Antibody variants against a DUF465 protein

The starting design is an antibody Fv that sits against the helices of a DUF465 domain-containing protein from Gammaproteobacteria.

Target: MSTAAAALNINPLFLRHDLMIELGRLDMVIEDARSRQQTPQNELVVQLETRRARINEALSRLPA

Starting design: VH: EVQLVQSGAEVKKPGSSVKVSCKASGYTLRNYYTSWVRQAPGQGLEWMGVINPLIRVINYAQKFQGRVTITADESTSTAYMELSSLRSEDTAVYYCARARRLFSLDFAYWGQGTLVTVSS VL: NFMLTQPHSVSESPGKTVTISCTRSSGSIGSDSVQWYQQRPGSAPTTVIYEDNKRPSGVPDRFSGSIDSSSNSASLTISGLKTEDEADYYCQSADLILVVVVFGGGTKLTVL

Structure prediction before any mutation:
């Protein structure tokens, strides 16, 4: 990839930071949704958990 | 510098499809939400849908569900919006727009717009 | 999901102050950030306020945004009105959980 892309918003530390913030936000949203639901297999919770899994996958691909 | 450059104006017949392109430069397309917004003559802004390739999210406004397809090609840094079964009401300027932050849903950068005219 | 309602038009004299409201129909206005866009005829919209009350670089400080939880609304305030402020203004918010964007219907500002 180009050096310009790496310098702007693709710096691995900045991308990791943004992903971690969103992961934390999703964790709170998921916990809140579970506490308000009668059924643990709520479609919204499943959708949010899938999104969280995709963010964790993206994190795992970043260089250390 | 972030730029979004869209394909040129199109004239289409009712019942056909249109595919508008949005070439991104100055950033990595896959990392941000990219939305498509249209505006019929004399009307307001109408959100059509969004894509974020990094987390594999695609979502469409209910009004367009079933007729719109939004895609992204990272190798060409280009997003696409295809609208099928066109009618005269689909005559509008179509915009792509990028969010400010990785996970925000706002429109910090806009393409120049693509006029699609649907005429019988 | 929710709707955002704006007045269809507002007008005011140069040098005066105008406020454009944006009322959210369900859920709290404070749950998701509110943006304001300015659009002149023939041009793409541009951001004048993001994240409720922040101005992008280049937007004059006479543009300000605010949130009122009691009326469940956001407001765009333009002080020291200039004729160049004559444009359409849209508020916008989203539901980040559902990944849905909502625009207000737009307000035509006339500077008389």
């Amino acid at each position: 990839m180009s050096t310009a892309a790496a310098a702007l918003n693709i710096n691995p530390l900045f991308l990791r930071h943004d992903l971690m913030i969103e992961l934390g936000r999703l964790d709170m949203v998921i916990e809140d949704a579970r506490s308000r639901q009668q059924t643990p297999q709520n479609e919204l919770v499943v959708q949010l958990e899938t999104r969280r899994a995709r963010i964790n996958e993206a994190l795992s691909r970043l260089p250390a | 510098e972030v730029q979004l450059v869209q394909s040129g104006a199109e004239v289409k017949k009712p019942g056909s499809s249109v595919k508008v392109s949005c070439k991104a430069s100055g950033y990595t397309l896959r990392n941000y939400y990219t939305s498509w917004v249209r505006q019929a003559p004399g009307q307001g802004l109408e959100w059509m849908g969004v894509i974020n390739p990094l987390i594999r999210v695609i979502n469409y406004a209910q009004k367009f569900q079933g007729r719109v397809t939004i895609t992204a090609d990272e190798s060409t840094s280009t997003a696409y919006m295809e609208l099928s079964s066109l009618r005269s009401e689909d005559t509008a300027v179509y915009y792509c727009a990028r969010a400010r932050r990785l996970f925000s849903l706002d429109f910090a950068y806009w393409g120049q717009g693509t006029l699609v005219t649907v005429s019988s | 999901n929710f709707m955002l309602t704006q007045p269809h038009s507002v007008s005011e004299s140069p040098g005066k102050t105008v406020t454009i409201s944006c009322t959210r129909s369900s859920g709290s206005i404070g749950s998701d950030s509110v943006q304001w866009y300015q659009q002149r005829p023939g041009s793409a919209p541009t951001t004048v306020i993001y994240e409720d009350n922040k101005r992008p670089s280049g937007v004059p400080d006479r543009f300000s945004g605010s949130i009122d939880s009691s009326s469940n609304s956001a407001s765009l305030t333009i002080s020291g009105l200039k004729t160049e402020d004559e444009a359409d203004y849209y508020c916008q918010s989203a539901d980040l959980i559902l990944v849905v964007v909502v625009f207000g219907g737009g307000t035509k500002l006339t500077v008389l």

HC and LC mark the antibody's heavy and light chains, each numbered sequentially; residues without a chain label are the target's. HC Leu54, HC Ile55 and HC Arg56 lie along the stretch from Arg51 to Ala58. HC Leu102 and HC Phe103 cover Leu15, Asp18, Leu19 and Glu22. LC Leu96 rests on Arg25, and LC Ile97 on Val29, Leu44 and Leu48. Every structure and every shift in binding described here is predicted, not measured.

1. With HC Arg56→Glu and LC Leu96→Ser, the design outperforms the start in silico. HC 56 trades a salt bridge to Glu57 for one to Arg54, previously a like-charged neighbour. LC Ser96 hydrogen-bonds to Arg25, where leucine offered packing, but loses the backbone bond to Arg51. Either new polar pairing could explain the gain, and both changes carry forward.

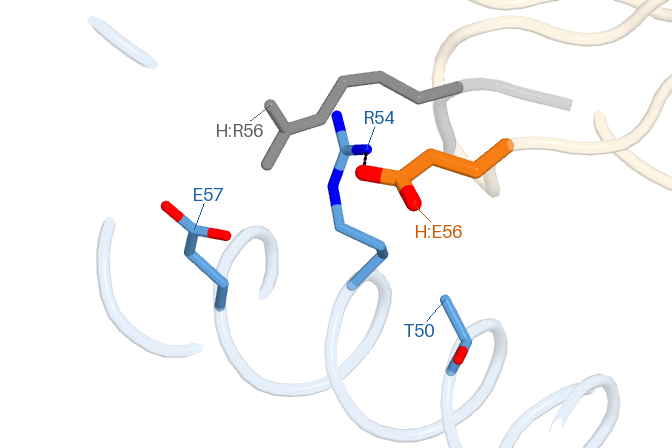
HC Arg56→Glu beside Arg54 and Glu57, with the old side chain gray, the new one orange and target residues blue. Each close-up shows one of several predicted models, with close polar atoms joined by dashes; some don't hold up in repeat predictions, and the text doesn't count them.

2. HC Leu54→Tyr with HC Phe103→Tyr is far inferior by the score to the best design so far. The leucine had a backbone hydrogen bond to Arg54, and the phenylalanine lay against Asp18, Leu19, Glu22 and Ile55. The larger side chains may not fit, but the model offers no reliable placement to check.

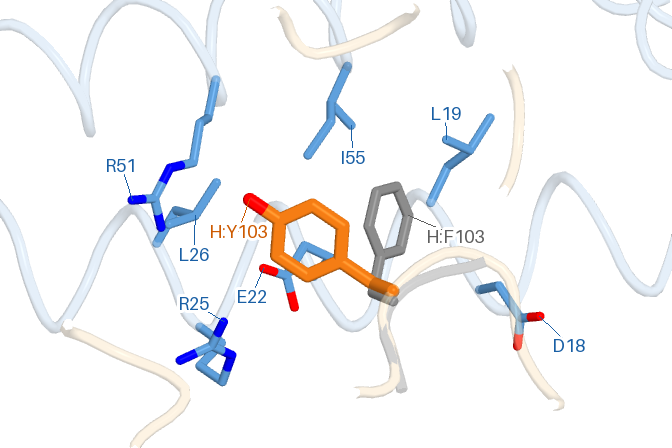
HC Phe103→Tyr, laid onto the earlier pose, near Asp18, Leu19, Glu22 and Ile55.

3. Combining HC Thr28→Asn and HC Glu56→Arg gives a design that underperforms badly in silico. The threonine hydrogen-bonded to the backbone of Ala7 and leaned on Leu8, whereas asparagine only grazes Ala5. HC Arg56 again pairs with Glu57 beside the positive Arg54. The lost hold near the target's N-terminus may matter, though the two effects cannot be separated.

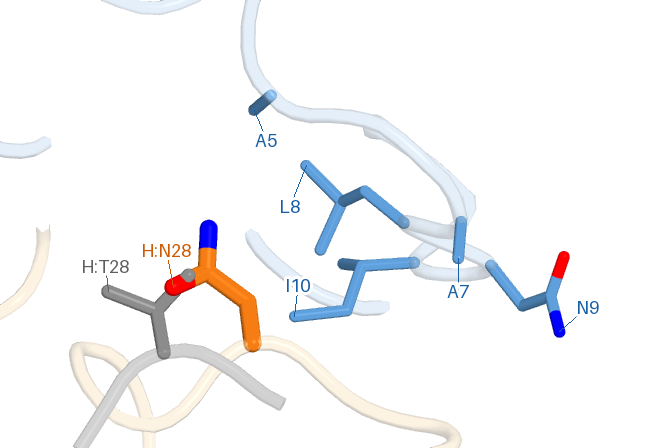
HC Thr28→Asn near Ala5, Ala7 and Leu8.

4. HC Thr28→Ser and HC Leu54→Glu together are also far inferior by the score. Serine keeps a hydroxyl, yet loses the bond to Ala7 and most of the contact with Leu8, perhaps for want of threonine's methyl group. Glutamate meets Ala58 and forms a salt bridge with Arg61, so a new charge pair does not guarantee a better design.

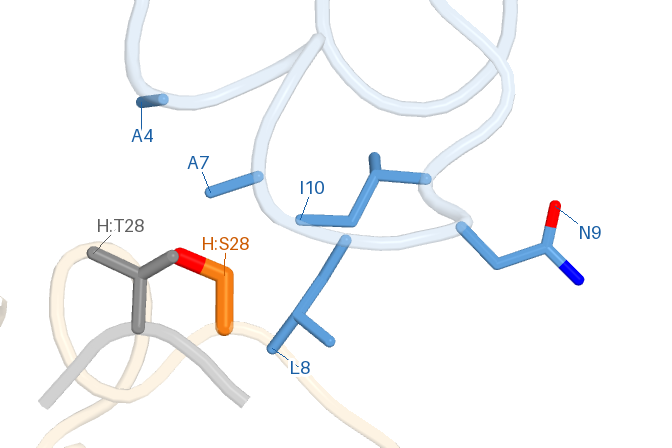
HC Thr28→Ser beside Ala7, Leu8 and Asn9.

5. Pairing HC Thr28→Ser with LC Ile97→Glu yields a design that underperforms in silico. The serine again lets go of Ala7. Glutamate keeps isoleucine's contact with Val29 and its backbone bond to Arg51, but gives up Leu48 without gaining a salt bridge. Either change could carry the cost.

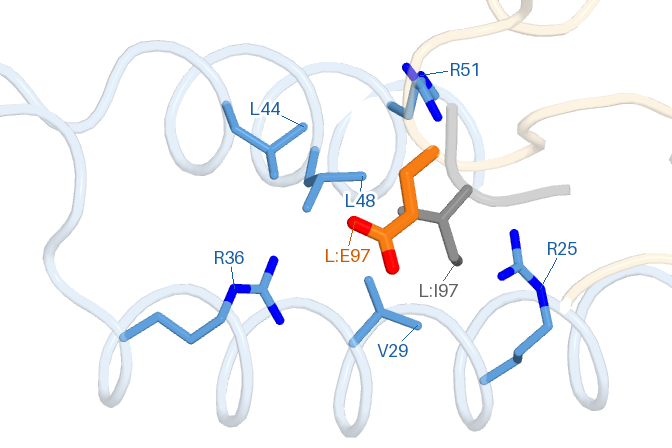
LC Ile97→Glu among Arg25, Val29, Leu48 and Arg51.

6. The design with HC Thr28→Ser, HC Tyr32→Phe and HC Ile55→Trp underperforms by a wide margin in silico. The tyrosine only brushed Ile10, while the isoleucine nestled against the target's Arg51 and Ile55. Tryptophan may be too bulky there, but with three changes and no trustworthy structure, that remains a guess.

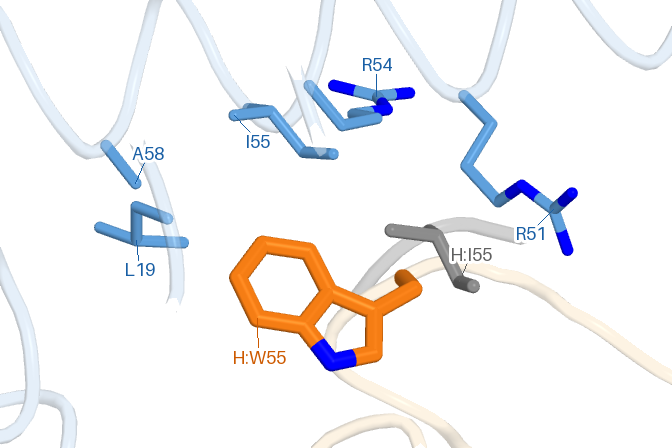
HC Ile55→Trp with the target's Arg51, Arg54 and Ile55.

7. HC Thr28→Tyr plus HC Tyr32→Lys is inferior by the score. The new tyrosine skims Leu8 and Asn9 without replacing the bond to Ala7, and the lysine finds no lasting partner. Farther away, HC Ile55 loses its packing against Arg51, suggesting that the disturbance spreads beyond one loop.

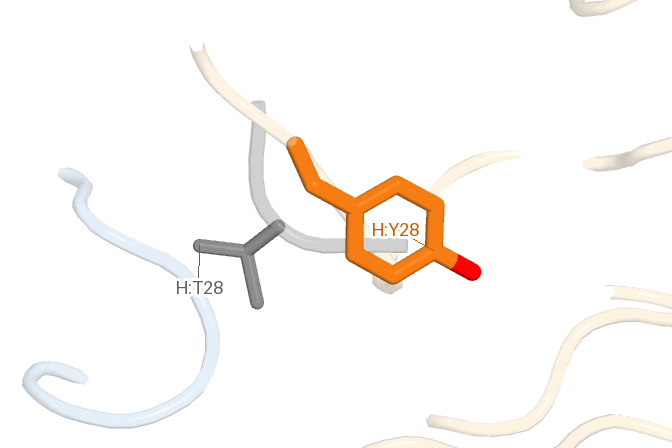
HC Thr28→Tyr, with the old binder laid onto the new pose and no target residue near enough to draw.

8. HC Pro53→Ala, HC Leu102→Ile and LC Val99→Ile leave the design about level in silico with the best so far. HC Ile102 settles on Leu15 and LC Ile99 on Arg51, firming up faint contacts. Meanwhile HC 53 loses its slight touch on Arg54, HC Leu54 its backbone bond there, and HC Asn31 its contact with Leu8. Gains and losses may cancel, and these changes are not carried forward.

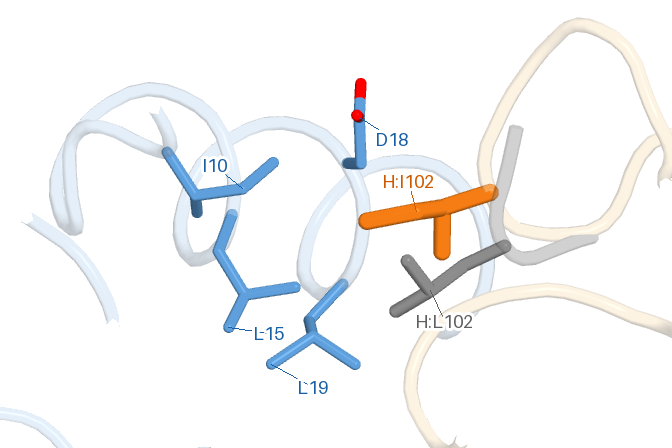
HC Leu102→Ile near Leu15, Asp18 and Leu19.

9. With HC Pro53→Asp and LC Ile97→Asp, the design is superior by the score. LC Asp97 gives up Leu48 but keeps Val29 and the backbone bond to Arg51, and it forms a salt bridge with Arg25 as LC Ser96 loses its hydrogen bond there. The longer glutamate made no such bridge. HC Asp53 has no stable contact, which makes the bridge the likelier explanation, though it is not tested alone. Both changes stay.

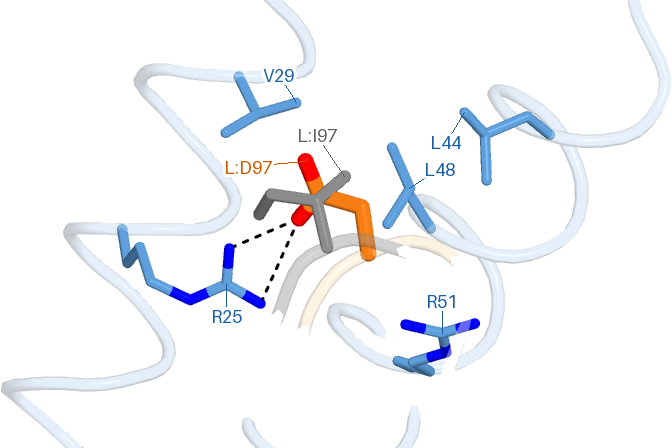
LC Ile97→Asp among Arg25, Val29, Leu48 and Arg51.

10. HC Leu54→Asp with HC Arg101→Tyr greatly underperforms this new best in silico. The leucine lightly touched Leu19, Arg54 and Ala58, and the arginine just reached Asp18. Putting a charge near nonpolar residues could hurt, as could removing one near an acid, but the modelled complex is too uncertain to tell.

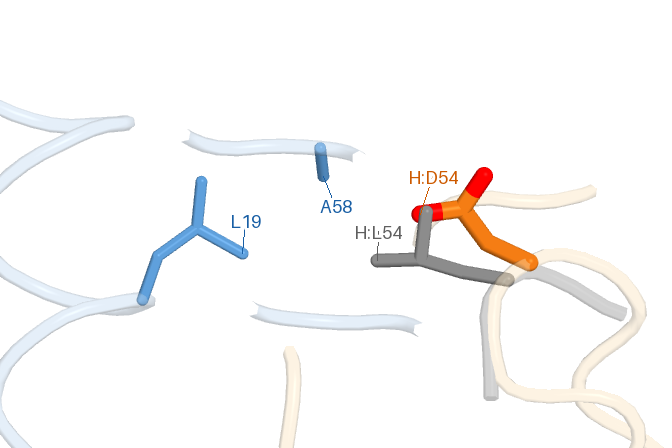
HC Leu54→Asp, laid onto the earlier pose, near Leu19 and Ala58.

11. LC Ser96→Gly and LC Leu98→Asp make a design far inferior by the score. The serine was in faint contact with Arg25 and Arg51, and the leucine rested on Leu44. No dependable arrangement emerges. Aspartate is plausibly a poor partner for Leu44, and glycine may loosen the loop.

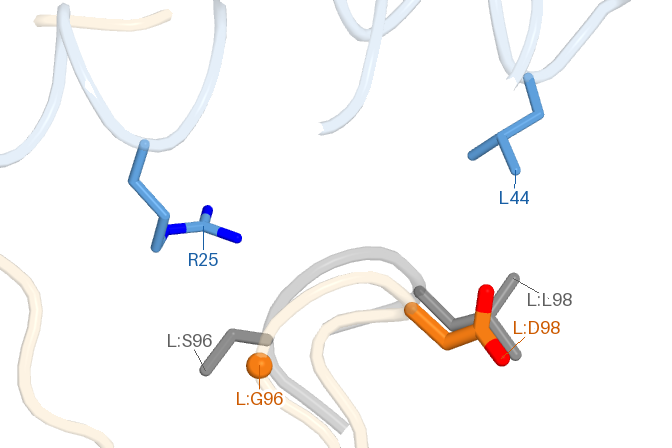
LC Ser96→Gly and LC Leu98→Asp with Arg25 and Leu44.

12. Given HC Leu102→Tyr and LC Ser96→Tyr, the design underperforms heavily in silico. HC Tyr102 keeps Asp18 and swaps Leu19 for Leu15, while LC Tyr96 lies against Arg25 and hydrogen-bonds to Glu22. However, HC Ile55 and HC Val57 come off Arg51, and HC Phe103 off the target's Ile55. The rings may win local contacts at the expense of the central packing.

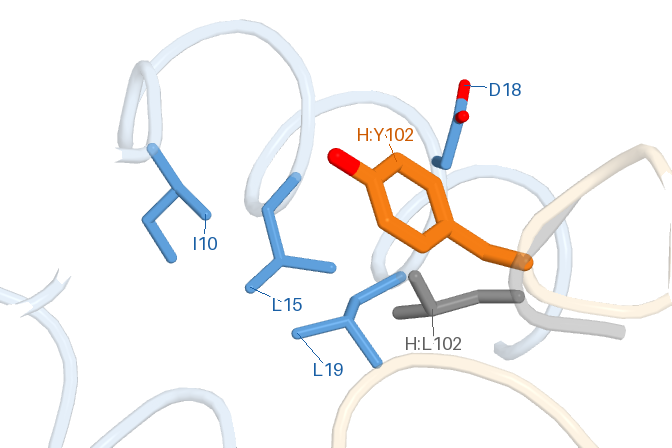
HC Leu102→Tyr beside Leu15, Asp18 and Leu19.

13. HC Glu56→Arg, HC Leu102→Ala and LC Val99→Ile together outperform the best design so far in silico. The arginine exchanges the Arg54 salt bridge for one with Glu57 and adds a backbone bond to Arg54. Alanine releases Leu19 but gains a backbone bond to Asp18, and its small size may help HC Asn31 and HC Leu54 reach Leu15. LC Ile99 presses against Arg51. All three carry forward, and none can be credited alone.

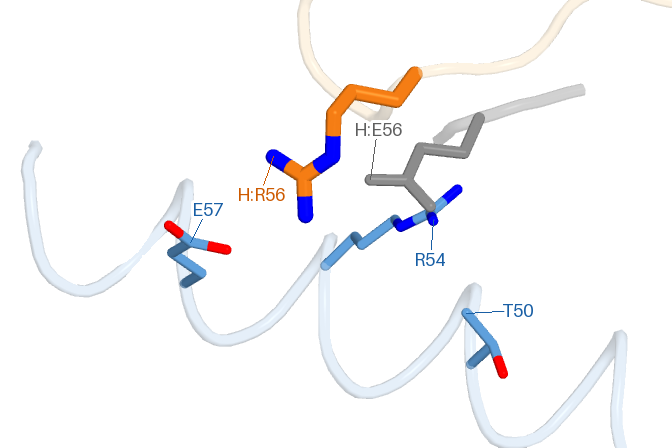
HC Glu56→Arg near Thr50, Arg54 and Glu57.

14. The combination of HC Arg101→Tyr and LC Ile99→Phe is far inferior by the score. The arginine bordered Asp18 and Ile21, and the isoleucine fitted against Arg51, where a ring may be too large. As with the earlier design containing HC Tyr101, the antibody cannot be placed with confidence, so the cause stays open.

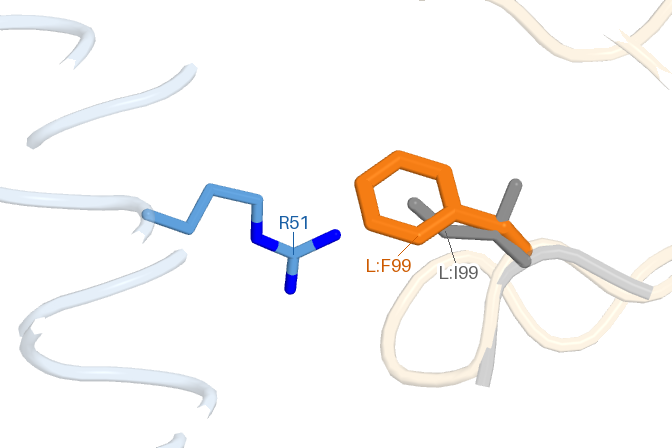
LC Ile99→Phe beside Arg51.

15. With LC Ser96→Leu and LC Asp97→Ile, both starting residues, the design underperforms in silico. It gains packing on Arg25 and Leu44 and keeps the backbone bonds to Arg51, but Arg25 loses its hydrogen bond and salt bridge. HC Phe103 also slips off the target's Ile55. This suggests that polar partners suit Arg25 better than extra nonpolar surface.

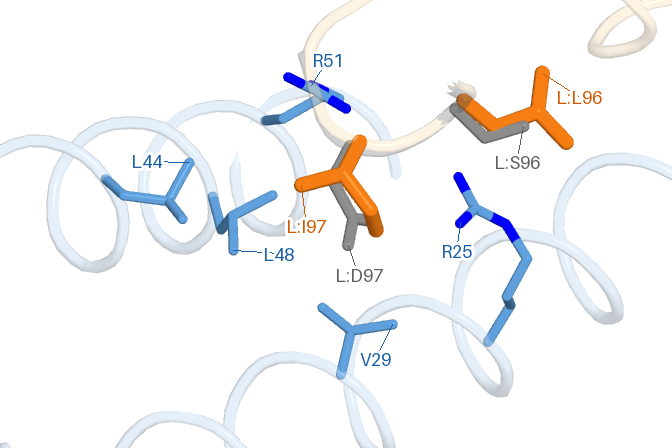
LC Ser96→Leu and LC Asp97→Ile among Arg25, Val29, Leu44 and Arg51.

The best overall is design 13, far superior to the start by the score, with a moderately confident predicted interface. It carries HC Pro53→Asp, HC Leu102→Ala, LC Leu96→Ser, LC Ile97→Asp and LC Val99→Ile, with HC 56 back at arginine.

Final design: VH: EVQLVQSGAEVKKPGSSVKVSCKASGYTLRNYYTSWVRQAPGQGLEWMGVINDLIRVINYAQKFQGRVTITADESTSTAYMELSSLRSEDTAVYYCARARRAFSLDFAYWGQGTLVTVSS VL: NFMLTQPHSVSESPGKTVTISCTRSSGSIGSDSVQWYQQRPGSAPTTVIYEDNKRPSGVPDRFSGSIDSSSNSASLTISGLKTEDEADYYCQSADSDLIVVVFGGGTKLTVL

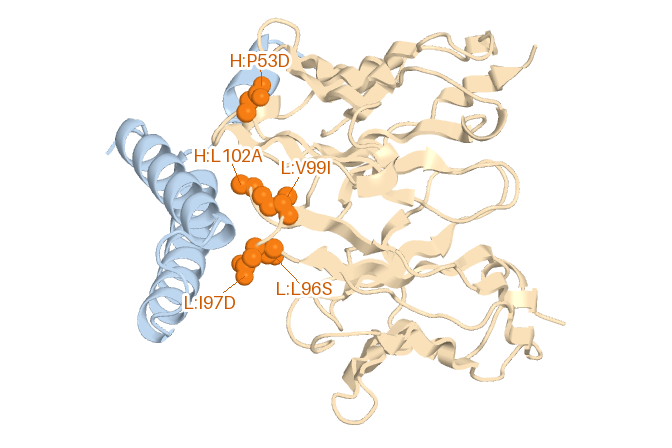
The final complex, with the target pale blue, the binder pale orange and side chains that differ from the start as orange spheres.

For this target, the predictions favor a nonpolar centre flanked by polar partners. HC Leu54, HC Ile55 and HC Phe103 cover the target's Leu15, Leu19, Ile55 and Ala58, while the short polar LC Ser96 and LC Asp97 engage Arg25 and make backbone bonds to Arg51. The favored combination also has a small residue at HC 102 and isoleucine at LC 99. HC 56 can take either charge, pairing with Arg54 or Glu57.

Because the changes came in groups, the cautions are tentative. The predictions favor keeping HC Thr28 and HC Arg101, avoiding acids at HC 54 and LC 98, and avoiding new or larger aromatic side chains at HC 54, 55, 102 and 103 or LC 96 and 99.